Researcher: The target is a molecular chaperone from Microbacterium, possibly one domain of it: MSVSLRVGPIAYPIGRADFVGSFFDTVTVRLEGGARGSRFPTLAGLYRDGELSPDAAELARVELADVERELRQHPPADVIWDIDKSDVSPPWGSDIADTITSLGDYFVTADGRQLIAVMDTALDASVRTGKPVRIV

The starting design is a 79-residue minibinder: NEMLDFYKELHEEGVVGTLDDFKEAAGEVVAESDGDGADTENMTEDELQDLYLALPDFDDYHFDLIYERLKKVSLKNRQ

Modelled complex:
């Protein structure tokens, strides 16, 4: 199932729902010690509620910048894929650049953009338009 | 509303016949600029302005792209 971020009339394509979940799970496990939202509560709210207000989107942009910086200090092997499955190979083969060296650039959308950059663009659009950002 | 003002100007010049045609062209220009999608069906006038507001670099280049797209459609309709 493919999901996007939506702000007003604009949709920002992301990819599969389990890909989005992997990103947030990785943040929780690697950056928050397993306690979702303990360091990045506003960003966690986007995943939890599927929506952020424009004021929350502004705060989430700050949190996302910190997430990107810290994920750059983790090797790609630290990614959290759905831990309920023992065969954990990611399904997104040819869409991933061979030069990915950290979790900071590991998450690439279906159309080849950096997930974190697309999220930042959607959050910025929310701030600029005064419309909420939604996972759709 | 910068988008409505531009629509009105183009409508007076005969370049576009309806606001719905303008919305479609504007949405396509925004989608091409970022590879993002725009939902122009049932788009309100407030949402049309969101196309302008959302892009930090929306400028005369984007207005020119909308104009050229609408001119191309207008020429096809005259054939």

How does it sit?

Modeller: A binder loop pairs backbones with the target, Gly37 with target Ala11 and Asp39 with target Pro9. The binder's third helix lies across target Pro9, Ile10 and Thr129, and binder aspartates form salt bridges with target Arg6, Arg113 and Lys131. All structures and outcomes here are computed predictions, not measurements.

Researcher: Binder Leu53, in the third helix, rests on target Thr129. Does L53E make the binder less sticky?

Modeller: Yes, it is predicted to be far less sticky. No reliable pose emerges, but a charged side chain may be a poor substitute for leucine against the threonine's methyl group.

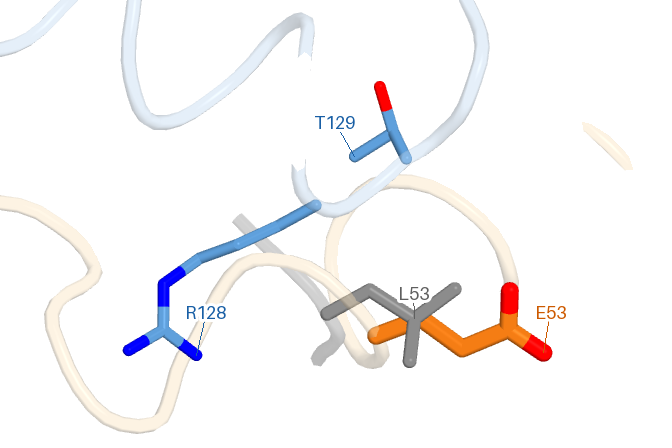
L53E beside target Arg128 and Thr129, with the old side chain gray, the new one orange and target residues blue. The close-ups each come from a single predicted structure, whose polar contacts are dashed; the text counts only contacts that most of the models share.

Researcher: Binder Gly37 hydrogen-bonds to target Ala11, while Asp50, in the third helix, touches target Pro9 and Thr129 and pairs with Lys131. Gain, loss or no change from G37K/D50T?

Modeller: A large predicted loss, with no dependable pose. Removing an acid and adding a lysine may both be unfavorable near this basic surface, though their effects cannot be separated.

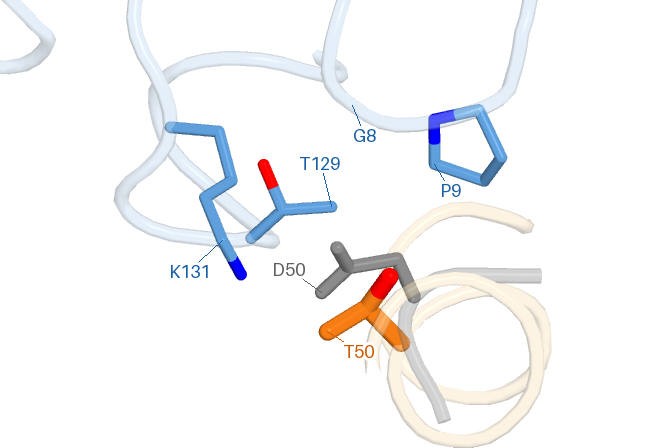
D50T overlaid on the parent's pose, with target Gly8, Pro9, Thr129 and Lys131.

Researcher: On the same helix as Asp50, binder Ala54 grazes target Ile10, Tyr12, Ala125, Arg128 and Thr129. Does D50S/A54D weaken or strengthen binding?

Modeller: It greatly weakens predicted binding, and the placement becomes uncertain. Serine gives up the charge facing target Lys131, while aspartate may bring charge into a tight, partly nonpolar space.

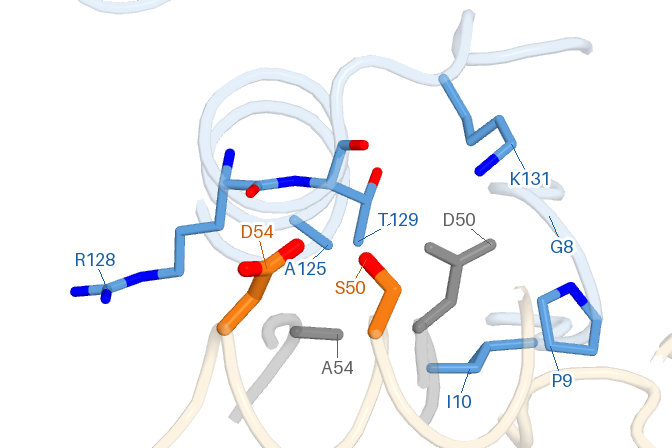
D50S/A54D overlaid on the parent's pose, with target Pro9, Ile10, Ala125, Thr129 and Lys131.

Researcher: Binder loop residue Asp39 has a salt bridge to target Arg6 and a backbone bond to Pro9. Is binding worse or better with D39L?

Modeller: Far worse, in the prediction. Leucine cannot form the salt bridge, but without a trustworthy pose it is unclear whether that is the cause.

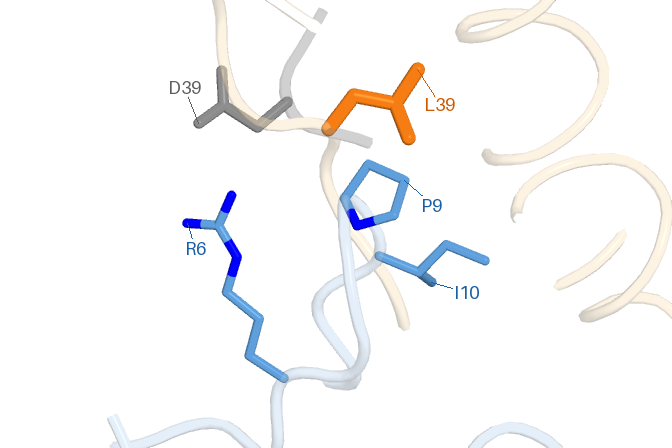
D39L overlaid on the parent's pose, with target Arg6, Pro9 and Ile10.

Researcher: Binder loop residue Ala38 brushes target Pro9, and Asp50 pairs with target Lys131. What does A38F/D50E do to engagement?

Modeller: Much weaker engagement is expected, with no settled pose. Glutamate keeps the charge, so its extra length, the phenylalanine's bulk, or both may be responsible.

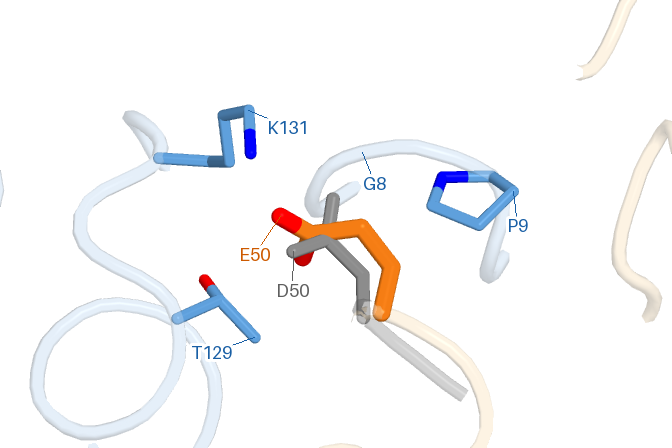
D50E overlaid on the parent's pose, with target Gly8, Pro9, Thr129 and Lys131.

Researcher: In the third helix, Leu51 lies against target Pro9 and Ile10, and Ala54 lightly meets Ile10 and its surroundings. Is the binder less sticky with L51M/A54L?

Modeller: Yes, much less, as modelled, and it cannot be placed reliably. Both residues stay hydrophobic, which suggests a problem of shape or size.

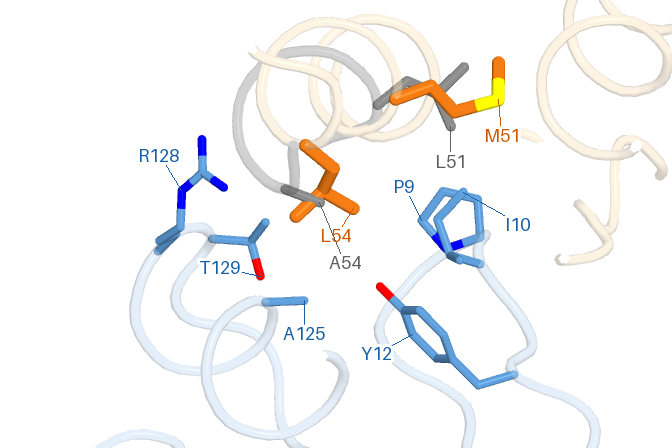
L51M/A54L among target Pro9, Ile10, Tyr12, Ala125, Arg128 and Thr129.

Researcher: Binder Asp50 sits among target Pro9, Thr129 and Lys131. Gain, loss or no change from D50Y alone?

Modeller: A large computed loss, leaving no clear pose. A bulky neutral ring probably cannot stand in for a short acid that both fits here and pairs with the lysine.

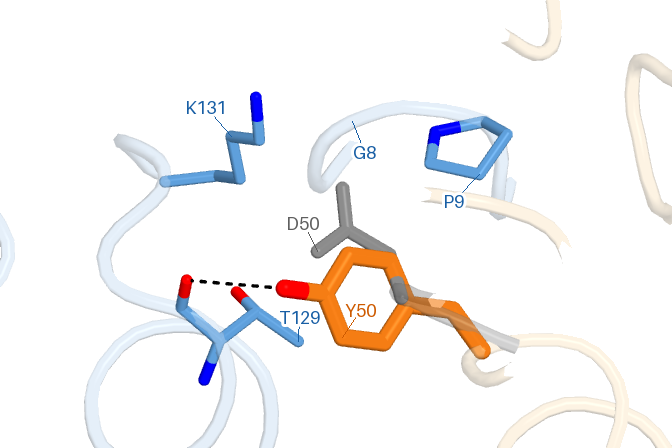
D50Y beside target Gly8, Pro9, Thr129 and Lys131.

Researcher: Binder loop residue Gly35 just skims target Pro13 and Asp111. Does G35W weaken or strengthen binding?

Modeller: It weakens modelled binding, though less severely than the preceding candidates. The pose is uncertain, but the loop may need glycine's small size or backbone freedom.

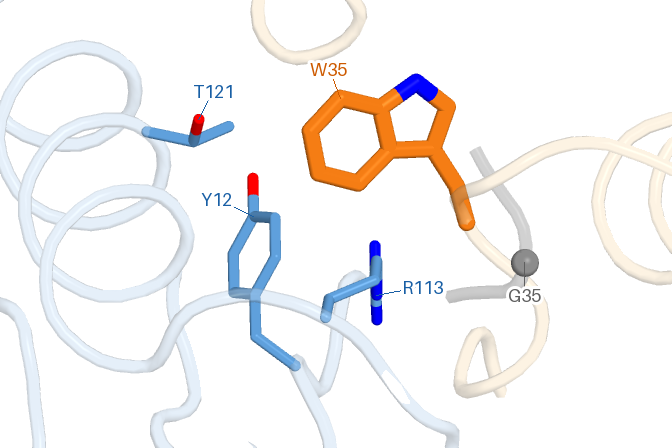
G35W near target Tyr12, Arg113 and Thr121.

Researcher: Binder Leu53 touches target Thr129, and Pro56, in the following loop, leans on target Arg128. Is binding worse or better with L53T/P56Q?

Modeller: It is predicted to be far worse, with no credible pose. Two nonpolar contacts turn polar and proline's rigidity goes, any of which could contribute.

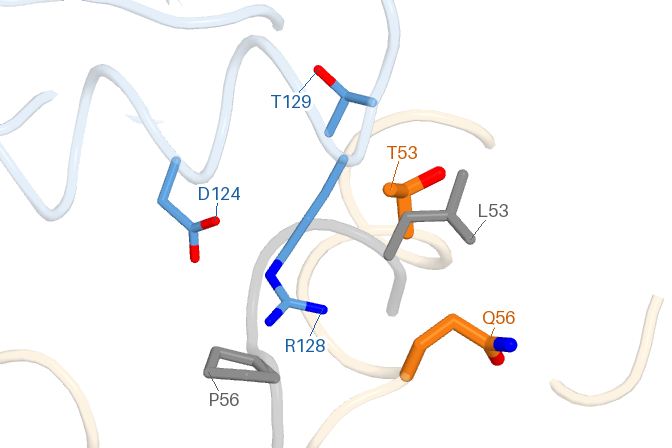
L53T/P56Q overlaid on the parent's pose, with target Asp124, Arg128 and Thr129.

Researcher: Returning to binder Leu51, against target Pro9 and Ile10, what does L51M alone mean for engagement?

Modeller: Much weaker predicted engagement, even without A54L. No firm pose results, suggesting that flexible methionine cannot reproduce leucine's branched fit.

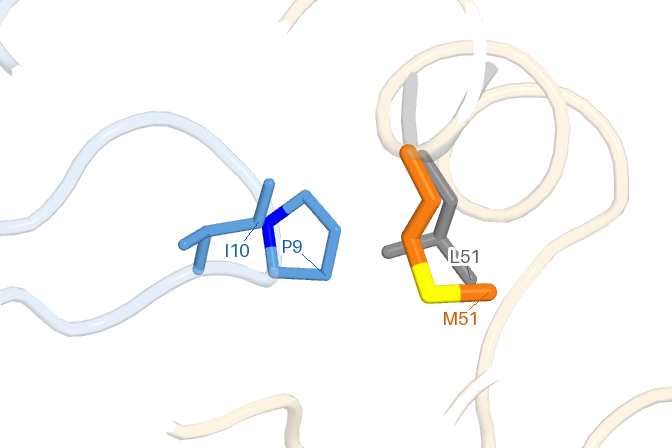
L51M beside target Pro9 and Ile10.

Researcher: Binder Asp39 contacts target Arg6 and Pro9, while Ala54 sits lightly by target Ala125 and Thr129. Does D39M/A54E make the binder less sticky?

Modeller: Yes, far less by prediction, and its position is unresolved. Glutamate may crowd the space around alanine, but neither replacement is isolated.

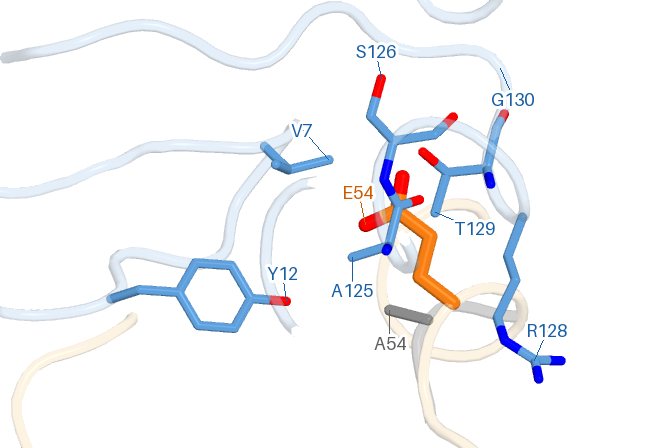
A54E overlaid on the parent's pose, with target Val7, Tyr12, Ala125, Arg128 and Thr129.

Researcher: Glu47 and Leu51 of the binder's third helix both touch target Pro9, and Leu51 also reaches Ile10. Gain, loss or no change from E47F/L51V?

Modeller: A large predicted loss, without a reliable pose. Valine is shorter than leucine and less suited to helices, though the phenylalanine may also interfere.

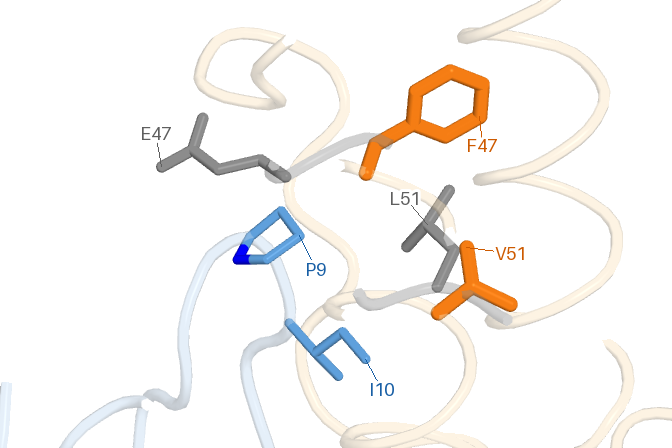
E47F/L51V overlaid on the parent's pose, with target Pro9 and Ile10.

Researcher: Binder loop residue Asp36 rests on target Tyr12 and forms a salt bridge with Arg113. Does D36V weaken or strengthen binding?

Modeller: It greatly strengthens predicted binding. Val36 contacts target Ile10 and Tyr12, and binder Gly35 gains a backbone hydrogen bond to target Arg113, while binder Leu53 loosens from target Thr129. Covering the hydrophobic patch apparently outweighs the lost salt bridge. This candidate replaces the starting design as the parent sequence.

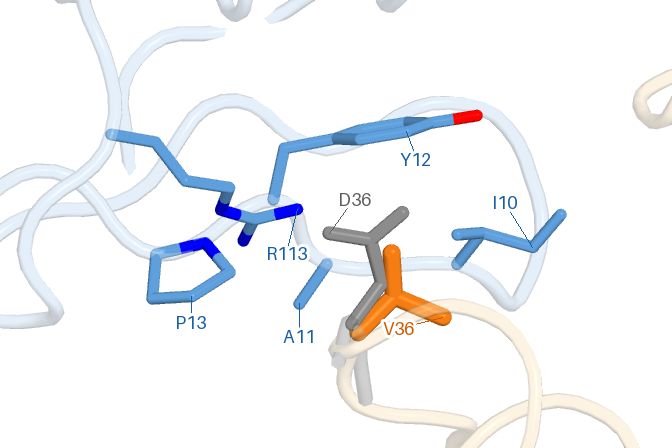
D36V among target Ile10, Ala11, Tyr12, Pro13 and Arg113.

Researcher: Binder Leu51 still lies on target Pro9 and Ile10, while Leu53 now only grazes target Arg128 and Thr129. Is binding worse or better with L51F/L53F?

Modeller: Far worse than the parent sequence, as computed. No convincing pose appears, perhaps because the rings keep the helix from seating.

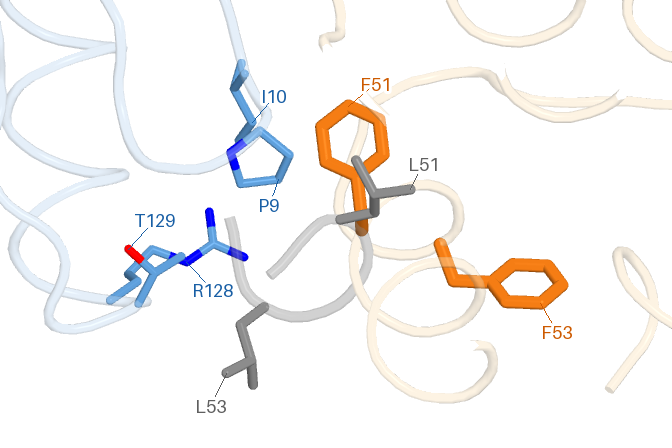
L51F/L53F beside target Pro9, Ile10, Arg128 and Thr129.

Researcher: Binder Pro56 rests against target Arg128. What is the consequence of P56W for engagement?

Modeller: Weaker engagement is expected. Tryptophan hardly meets Arg128, although binder Leu53 regains its contact with target Thr129. The compact proline ring probably fits the arginine better.

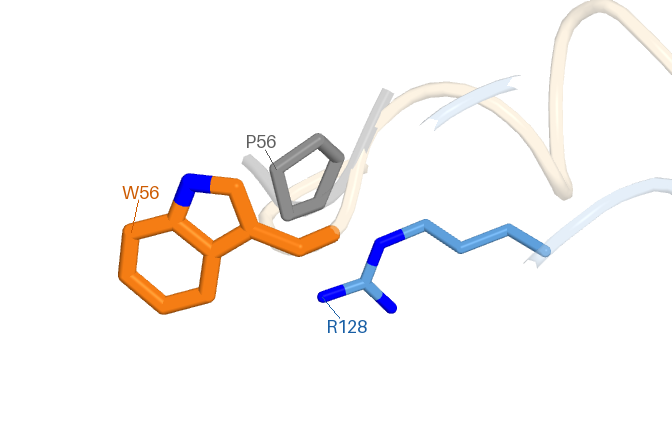
P56W beside target Arg128.

Researcher: Binder Leu51 spans target Pro9 and Ile10. With L51F alone, is the binder less sticky?

Modeller: Yes, much less in the prediction. Phe51 keeps the Ile10 contact but loses Pro9. Together with methionine's result, this suggests that shape matters here beyond hydrophobicity.

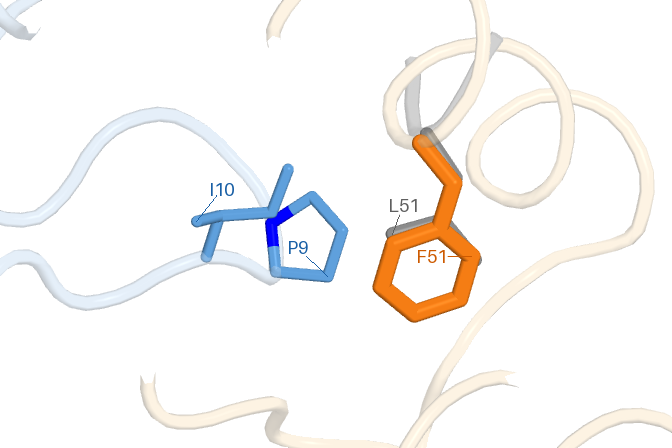
L51F beside target Pro9 and Ile10.

Researcher: Binder Asp39 lies against target Arg6, pairs with its charge and bonds to the backbone of Pro9. Gain, loss or no change from D39I?

Modeller: Essentially no predicted change, so the parent sequence stays. Ile39 keeps the backbone bond and touches both target residues, perhaps offsetting the lost salt bridge. D39L differs in both branching and parent sequence, so either could explain the contrast.

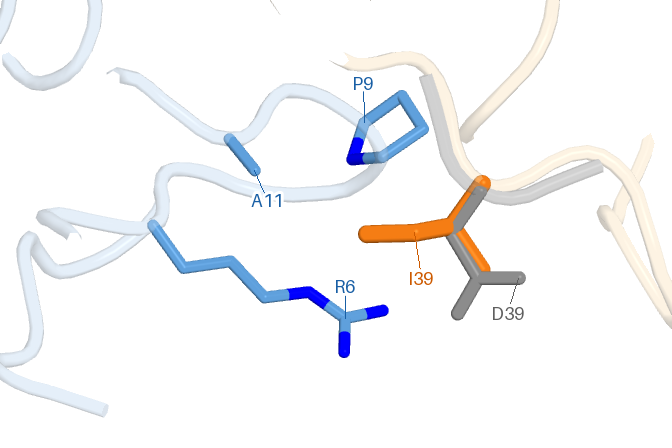
D39I beside target Arg6, Pro9 and Ala11.

Researcher: Binder Gly37 pairs backbones with target Ala11, and Leu55, just past the third helix, has no steady target contact. Does G37E/L55F weaken or strengthen binding?

Modeller: It strengthens modelled binding. Glu37 keeps the backbone bond and adds contact with target Pro13, while Phe55 reaches target Ile10. Either added contact could account for the gain, and both replacements enter the parent sequence.

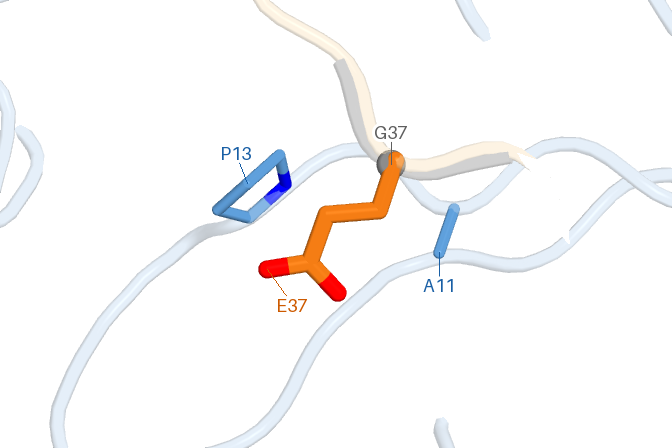
G37E beside target Ala11 and Pro13.

Researcher: Asp34, in the binder's second helix, has a backbone hydrogen bond to target Arg113, and Leu70, in its fourth, has no lasting target contact. Is binding worse or better with D34F/L70A?

Modeller: Better, by prediction, and both are carried forward. Phe34 only brushes Arg113 and Ala70 makes no steady contact, so the contacts do not explain the gain.

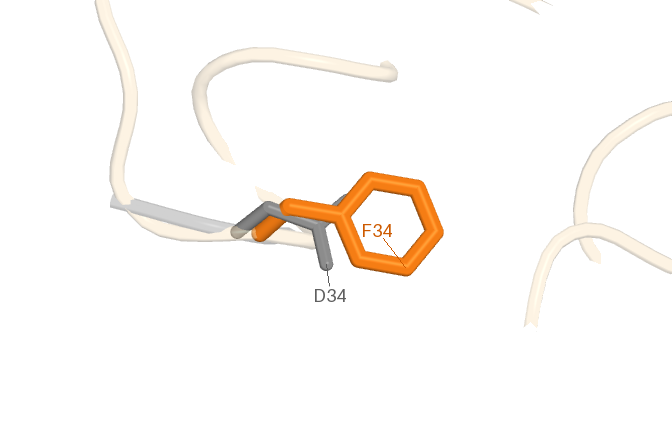
D34F, with no target residue close enough to be drawn.

Researcher: Which design ranks best overall?

Modeller: The one carrying D34F/D36V/G37E/L55F/L70A, which has a confidently modelled interface and far better predicted binding than the start: NEMLDFYKELHEEGVVGTLDDFKEAAGEVVAESFGVEADTENMTEDELQDLYLAFPDFDDYHFDLIYERAKKVSLKNRQ

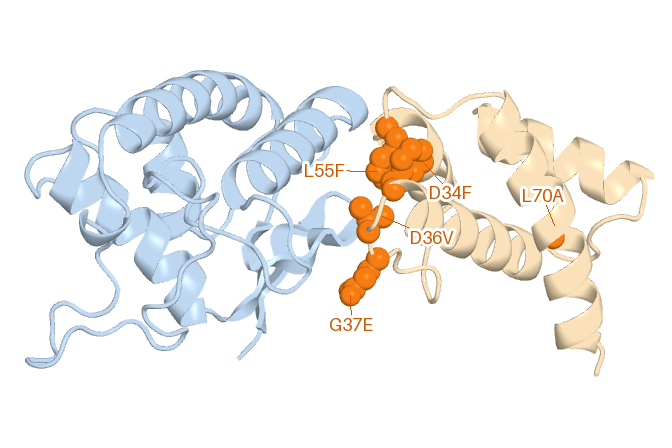
The final complex, with the target pale blue, the binder pale orange and side chains that differ from the start as orange spheres.

Researcher: What does this target want from a binder?

Modeller: The predictions favor hydrophobic cover over target Ile10 and Tyr12. Binder Val36 is the clearest case, with Leu51 and Phe55 also meeting Ile10, although Phe55's benefit cannot be separated from Glu37's. They also favor a loop whose backbone bonds at binder positions 35, 37 and 39 to target Arg113, Ala11 and Pro9, respectively. With Val36 present, position 39 accepts aspartate or isoleucine.

Elsewhere, the favored design keeps a short acid at binder position 50, joining Asp46 against target Lys131, and compact Pro56 against target Arg128. Binder Met43 and Glu47 help cover target Pro9.

The predictions disfavor large aromatics at binder positions 35, 50, 51 and 56, methionine at 51, glutamate at 53 and, in the starting design, leucine at 39. Keeping Ala54 small looks prudent, though that evidence comes only from paired replacements.